A helical minibinder against gluconokinase

The starting design was an 89-residue minibinder whose second and third helices lay against a mostly helical patch of gluconokinase from Candidatus Pseudothioglobus singularis PS1.

Target sequence: MLYLIMGVSGSGKSSVGVNLAKTRSIPFYDADDFHNYLNIEKMKQGQSLNDLDRMPWLNLLSSKIKEWNEKGDSVLACSALKQSYRKLLSIDNEITFIFLDGSYDLIFERLSKRKDHFFSKEMLSNQFLDLEKPKDCIKIPIDQSLKDICSMINKKITYLNNYL

Starting binder: MSKSEKKFIKVAKLLGELMENAKKNGDEEKYIEWLQFLKLYAEVVMKSDKSDEYTMKILTVFLELLKEENKDDPEAAKILKKAKEVLEQ

The predicted pose of the binder on its target:
Amino acid sequence: MLYLIMGVSGSGKSSVGVNLAKTRSIPFYDADDFHNYLNIEKMKQGQSLNDLDRMPWLNLLSSKIKEWNEKGDSVLACSALKQSYRKLLSIDNEITFIFLDGSYDLIFERLSKRKDHFFSKEMLSNQFLDLEKPKDCIKIPIDQSLKDICSMINKKITYLNNYL
Amino acid sequence: MSKSEKKFIKVAKLLGELMENAKKNGDEEKYIEWLQFLKLYAEVVMKSDKSDEYTMKILTVFLELLKEENKDDPEAAKILKKAKEVLEQ
Repeated sequence: MLYLIMGVSGSGKSSVGVNLAKTRSIPFYDADDFHNYLNIEKMKQGQSLNDLDRMPWLNLLSSKIKEWNEKGDSVLACSALKQSYRKLLSIDNEITFIFLDGSYDLIFERLSKRKDHFFSKEMLSNQFLDLEKPKDCIKIPIDQSLKDICSMINKKITYLNNYL
Repeated sequence: MSKSEKKFIKVAKLLGELMENAKKNGDEEKYIEWLQFLKLYAEVVMKSDKSDEYTMKILTVFLELLKEENKDDPEAAKILKKAKEVLEQ
């Protein structure tokens, strides 16, 4: 089973994903590590990716998820903001989506307190415009501690594994 | 020629119509974007070690994304809808 931690930038996908992977003794992957050099250069220049830029990345991730699922359980941190992205990743792949649900104001406040992290109001606003909130997912409010977020996720996963 | 290969060829021809639409509109940037997608399309179809059914599902989602991104061009949206219908038959 792939456990996909999704949400906007600043929602804590990597921190939650690393912690969950450690707690369950399974591998952790970060979707941003799979961008081609063109996408990396575009993002370094402060440019947003369009869906045509994302298509090779999504196709590669879909293939990687298949490989990982053949080996066992794993965790992937991936924004996966649009339903079409989630649909593409799920083609022939079993995925449990875990949505880190936070308001714009909460995430903006958290990002503004990070001295060594670049962000802009426009970048965050664009992600919320792209976000199509999933209906079939484990939804986790992030107005709580990382410890409580991870505990809630682990309980929900254990419940699903025992009764499905 | 297989049933799947006929579908892939029909879609490739429709992608050519997208390029002609961009050329007709004088939209060089869009023409280059369609050429970029045609290149990706060919790579997915030709290099796939996956089944034709899997490949059609991937391409269908790509066409859905492109149709939404190009909803302000009714002719492009119409061509993309036709391409998606070919893969779903």

The binder's second helix covered target L52, M55 and P56. Its third laid hydrophobic side chains over target M55, L88 and I91, flanked by salt bridges from binder K57 to target D92 and binder E64 to target K87. However plausible, the structures and binding effects described here were computed, not measured. Each variant was compared with its parent, the best binder up to that point.

The first variant changed E to D at position 33 and Q to L at position 36, in the second helix. E33 had grazed target L52, and Q36 had rested on it. Predicted affinity was essentially unchanged, and the parent stayed. D33 settled against L52 while L36 lost steady contact, perhaps an even trade.

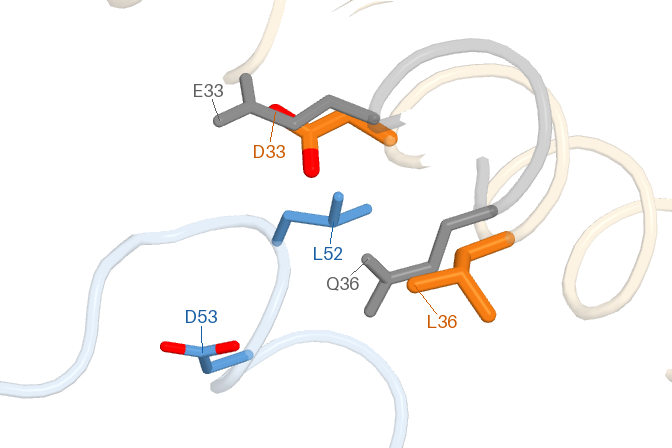
E to D at position 33 and Q to L at position 36, with old side chains gray, new ones orange and target L52 and D53 blue. Each close-up shows one of several predicted models, with close polar atoms joined by dashes; some don't hold up in repeat predictions, and the text doesn't count them.

In the third helix, V to I at position 61 and L to V at position 66 altered contacts with target S84, K87 and L88, and with M55, respectively. The pair was predicted to diminish binding. I61 no longer reached S84 and both salt bridges disappeared, suggesting a shifted helix.

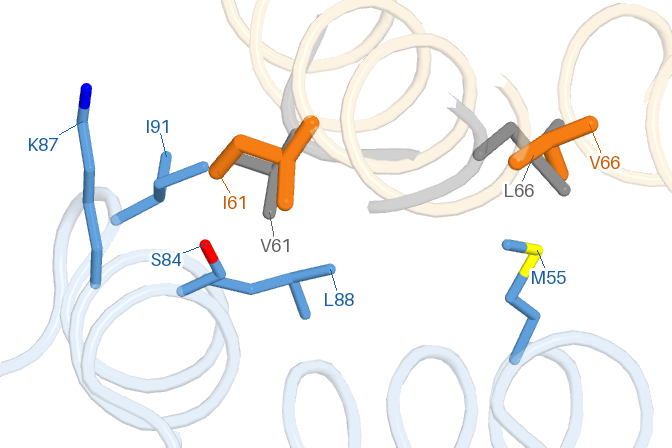
V to I at position 61 and L to V at position 66, with target M55, S84, K87 and L88.

Next came L to F at position 40, V to E at position 44, I to L at position 58 and E to D at position 64. The old residues had spanned target M55, P56, K87, L88 and I91, and brushed N59. Predicted affinity decreased sharply. E44 hydrogen-bonded to N59, but both salt bridges broke and binder F40 and F62 were off M55, probably weakening the hydrophobic center.

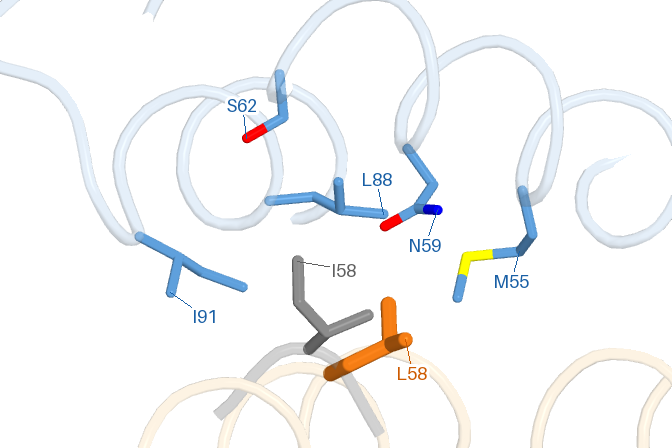
I to L at position 58, with target L88 and I91.

F to V at position 37 replaced a ring lying on target L52 and M55, while E to F at position 64 replaced the partner of target K87. This variant came out far behind in the prediction. It could not be placed reliably on the target, though valine may have been too short to cover that patch.

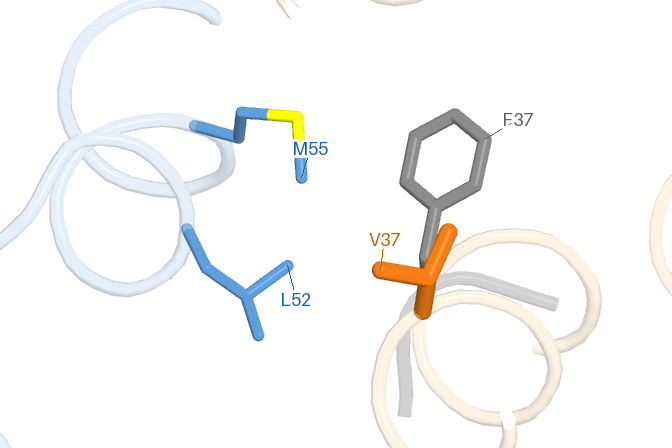
F to V at position 37, with target L52 and M55.

Another variant combined E to F at position 33 and Q to L at position 36, both beside target L52, with Y to T at position 54 and V to D at position 61. Y54 had hydrogen-bonded to target S62 and touched I91 and D92, while V61 had met S84, K87 and L88. The set was predicted to destabilize the complex greatly, leaving its arrangement uncertain. Burying an aspartate against L88 was a plausible cost.

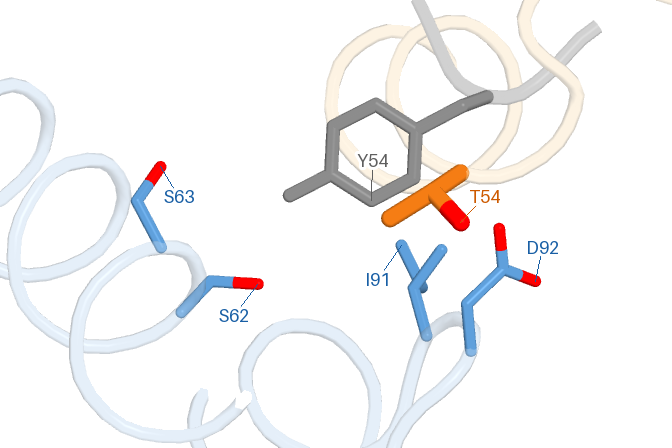
Y to T at position 54, overlaid on the parent's pose, with target S62, I91 and D92.

L to M at position 40, K to F at position 50, Y to T at position 54 and V to Y at position 61 were tried together. Loop residue K50 had skimmed target S63, and the others' partners included M55, S62 and L88. The mutations were expected to reduce affinity severely. No dependable binding mode emerged, possibly because tyrosine overfilled the valine's space.

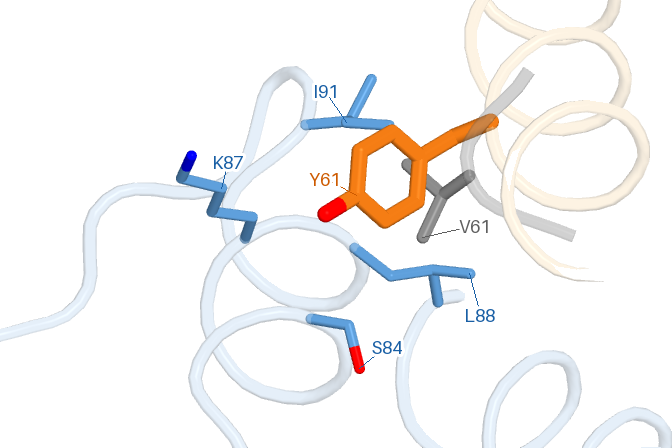
V to Y at position 61, with target S84, K87 and L88.

Farther along the third helix came L to F at position 65 and E to K at position 69. L65 had nestled among target D51, M55, S84 and Y85, with E69 just reaching N50, D51 and L52. Predicted affinity decreased steeply. F65 kept only D51 and M55, K69 found no lasting partner, and binder V61 lost S84, hinting that the ring fitted poorly.

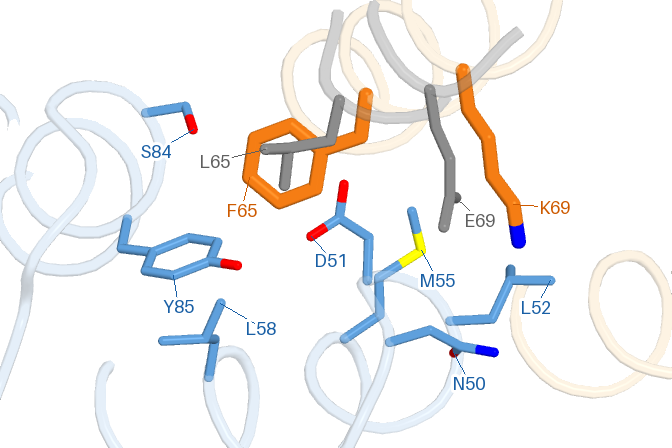
L to F at position 65 and E to K at position 69, with target D51, M55, S84 and Y85.

The next variant carried K to H at position 50, V to I at position 61, F to V at position 62 and E to Q at position 69. F62 had covered target M55 and L88 alongside V61, whereas K50 and E69 were peripheral. It was predicted to diminish binding greatly. The complex had no trustworthy geometry, but removing the central ring may have left a cavity.

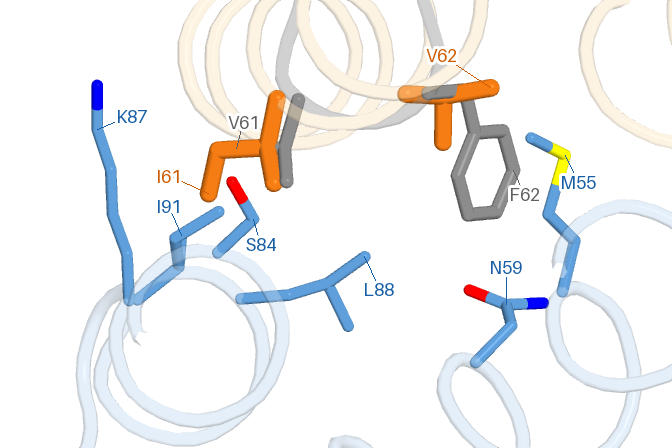
V to I at position 61 and F to V at position 62, overlaid on the parent's pose, with target M55 and L88.

K to Q at position 50 and Y to N at position 54 changed the residues facing target S63 and S62, I91 and D92. The prediction put this variant about level with the parent, which was retained. N54 touched only I91 and both salt bridges were lost. New hydrogen bonds, from binder K47 to target S63 and from the binder's D49 backbone to target K66, may have compensated.

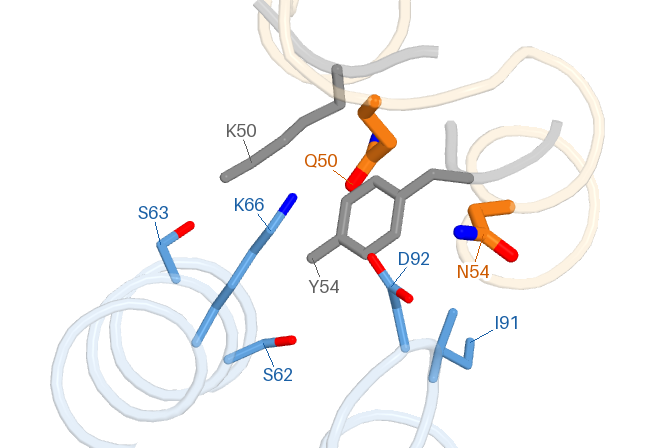
Y to N at position 54 and K to Q at position 50, with target S62, S63, K66 and I91.

L to I at position 65 was paired with E to N at position 69. The leucine had contacted target D51, M55, S84 and Y85, and the glutamate had hovered near D51. The pair was predicted to boost binding, and this became the parent. I65 kept all but Y85, while N69 hydrogen-bonded to D51. Replacing a negative charge beside an aspartate with a neutral donor probably helped, although neither mutation was tested alone.

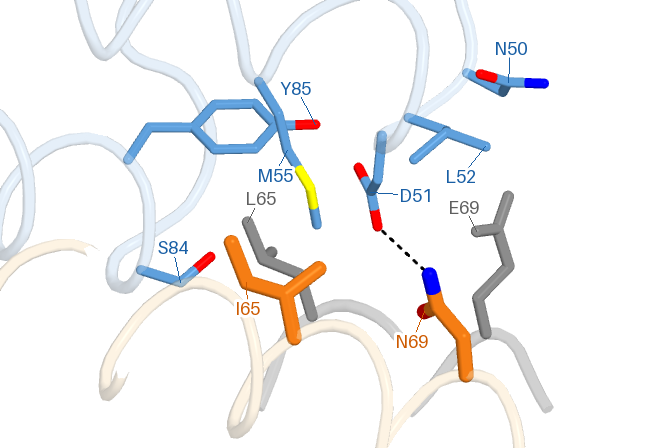
L to I at position 65 and E to N at position 69, with target D51, M55 and S84.

On that parent, F to M at position 37 and I to H at position 65 altered two residues bordering target M55. They were expected to reduce affinity drastically. The binder's placement became uncertain, perhaps because flexible methionine and polar histidine enclosed M55 less well.

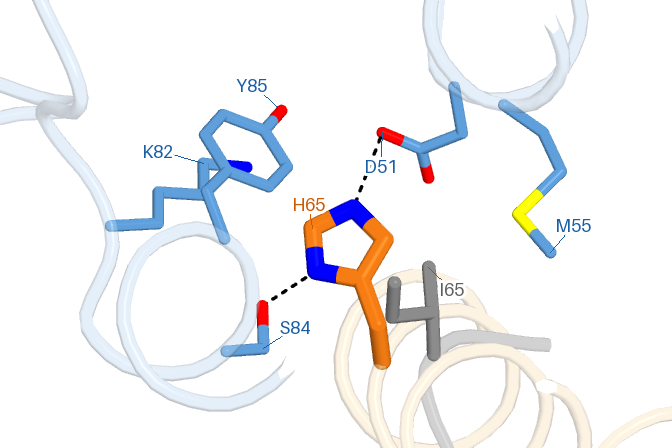
I to H at position 65, with target D51, M55 and S84.

K to T at position 50 accompanied I to N at position 58, F to P at position 62 and L to F at position 66. In this parent K50 hydrogen-bonded to target S63, and the other three covered M55, L88 and I91. The variant came out far behind in the prediction, without a credible docked arrangement. Proline likely disrupted the third helix, and asparagine removed hydrophobic surface.

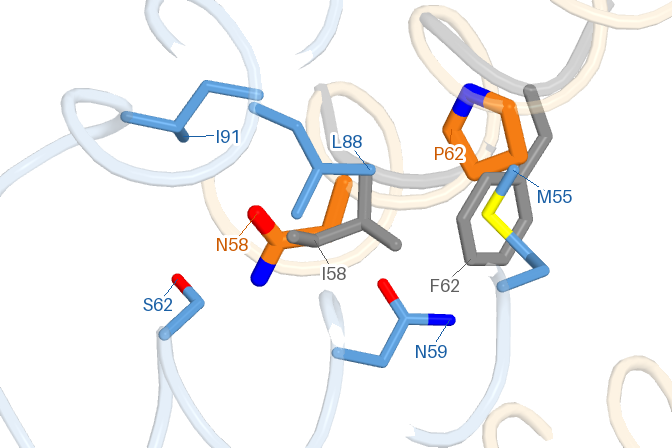
I to N at position 58 and F to P at position 62, with target M55, L88 and I91.

Q to T at position 36 and Y to R at position 54 replaced a contact with target L52 and the tyrosine at target S62, I91 and D92. Predicted affinity held steady, so the parent remained. T36 still touched L52, while R54 hydrogen-bonded to S62 and the I91 backbone and formed a salt bridge with D92. Repulsion from nearby target K66 may have offset those gains.

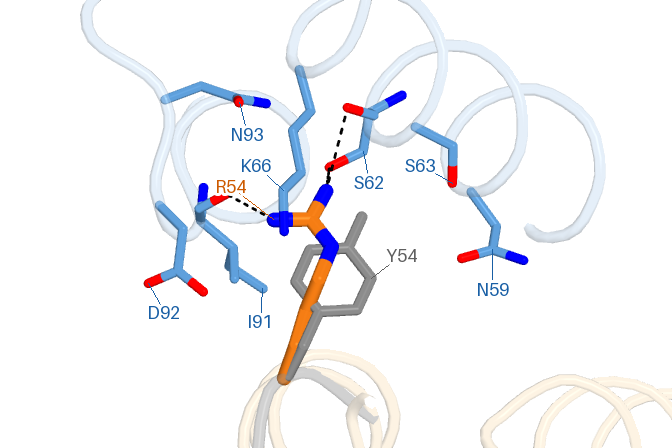
Y to R at position 54, with target S62, K66, I91 and D92.

Another set comprised E to D at position 33, V to N at position 44, I to S at position 58 and F to W at position 62. E33 had rested on target L52, V44 near N59, and I58 and F62 across M55, L88 and I91. It was predicted to destabilize the complex. N44 and W62 hydrogen-bonded to N59, and W62 also reached target D51, R54 and L58. However, S58 made little contact and binder I65 and L66 lost M55, which probably outweighed the additions.

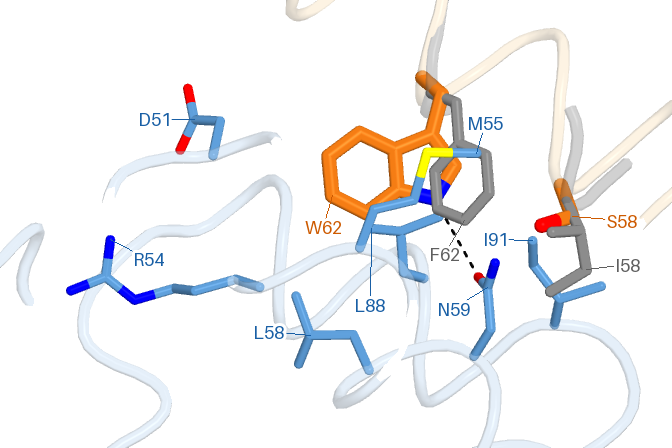
F to W at position 62 and I to S at position 58, with target M55, N59, L88 and I91.

N to E at position 25 and D to G at position 49, neither in steady target contact, joined K to N at position 50 and L to M at position 66, which had touched target S63 and M55. Predicted binding was about the same, and none was kept. M66 stayed on M55 while N50 lost the hydrogen bond to S63, suggesting that bond was dispensable.

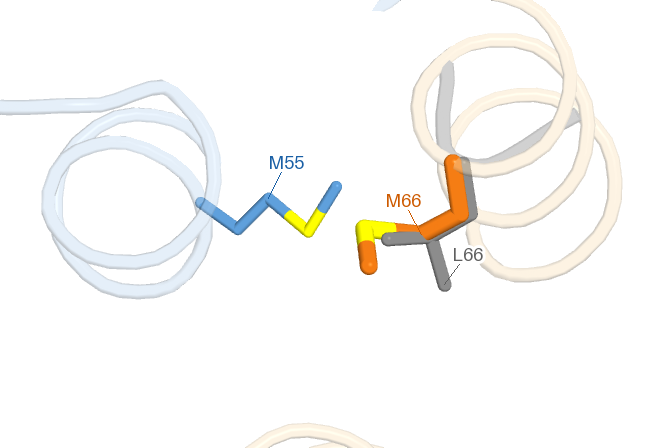
L to M at position 66, with target M55.

L to V at position 40, Y to K at position 54, F to H at position 62 and E to Y at position 64 affected contacts that included target M55, P56, S62, K87 and L88. Predicted affinity decreased greatly. With no reliable model of the complex, poorer hydrophobic cover of M55 was only a possible explanation.

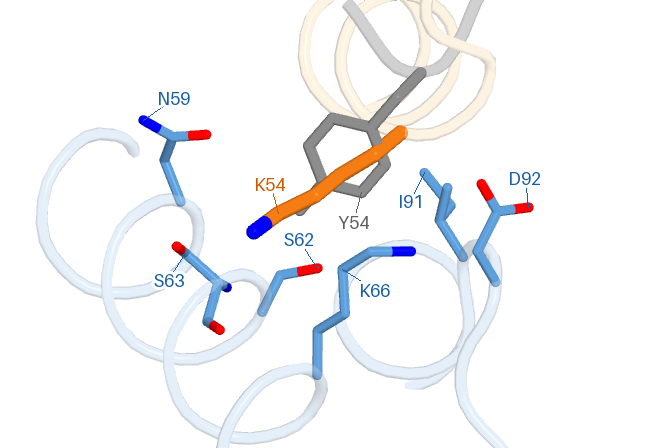
Y to K at position 54, overlaid on the parent's pose, with target S62, K66 and D92.

E to A at position 33 and V to I at position 44 were combined with S to E at position 51 and Y to R at position 54. E33 had touched target L52, V44 had brushed N59 and Y54 had bonded to S62, while loop residue S51 had no steady partner. This variant came out ahead in the prediction and became the parent. A33 only grazed L52, but I44 and F62 pressed against N59, E51 formed a salt bridge with target K66, and R54 hydrogen-bonded to the side chain and backbone of S62. Since arginine had brought no net gain earlier, E51 may have eased its repulsion with K66, though no variant isolated that effect.

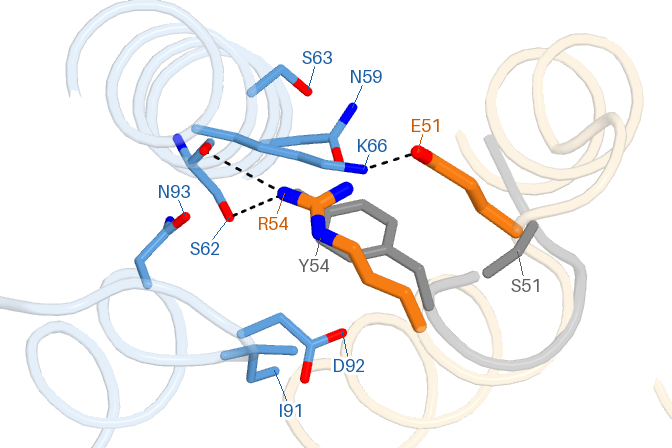
Y to R at position 54 and S to E at position 51, with target S62, K66 and D92.

That variant was the best overall and was expected to enhance affinity over the start. It carried A33, I44, E51, R54, I65 and N69.

Final binder: MSKSEKKFIKVAKLLGELMENAKKNGDEEKYIAWLQFLKLYAEIVMKSDKEDERTMKILTVFLEILKENNKDDPEAAKILKKAKEVLEQ

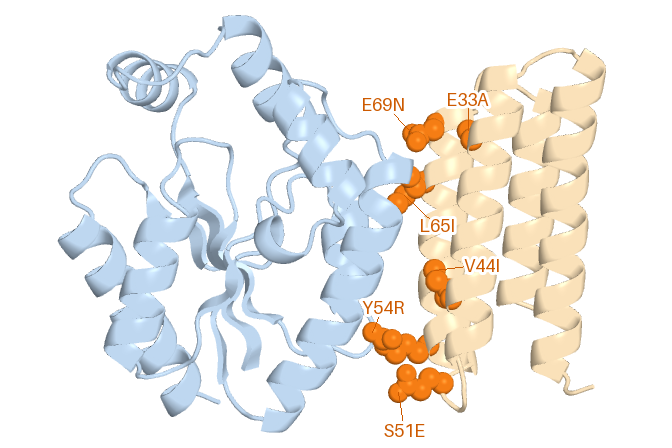
The final complex, with the target pale blue, the binder pale orange and side chains that differ from the start as orange spheres.

The predictions favored a snug hydrophobic cover over target M55, L88 and I91, supplied by phenylalanines at binder positions 37 and 62 and aliphatic residues at 40, 58, 61, 65 and 66. Around it they favored a neutral hydrogen-bond donor at 69 facing target D51, isoleucine at 44 against target N59, and an acid at 51 facing target K66 together with arginine at 54 on target S62. Binder K57 kept its salt bridge to target D92, whereas the best design did without the one to K87, and positions 33, 36 and 50 tolerated some change. Although mutations always came in groups, the predictions consistently disfavored variants that put polar residues or proline in the hydrophobic center, shrank its rings, or added bulk at positions 61 and 65.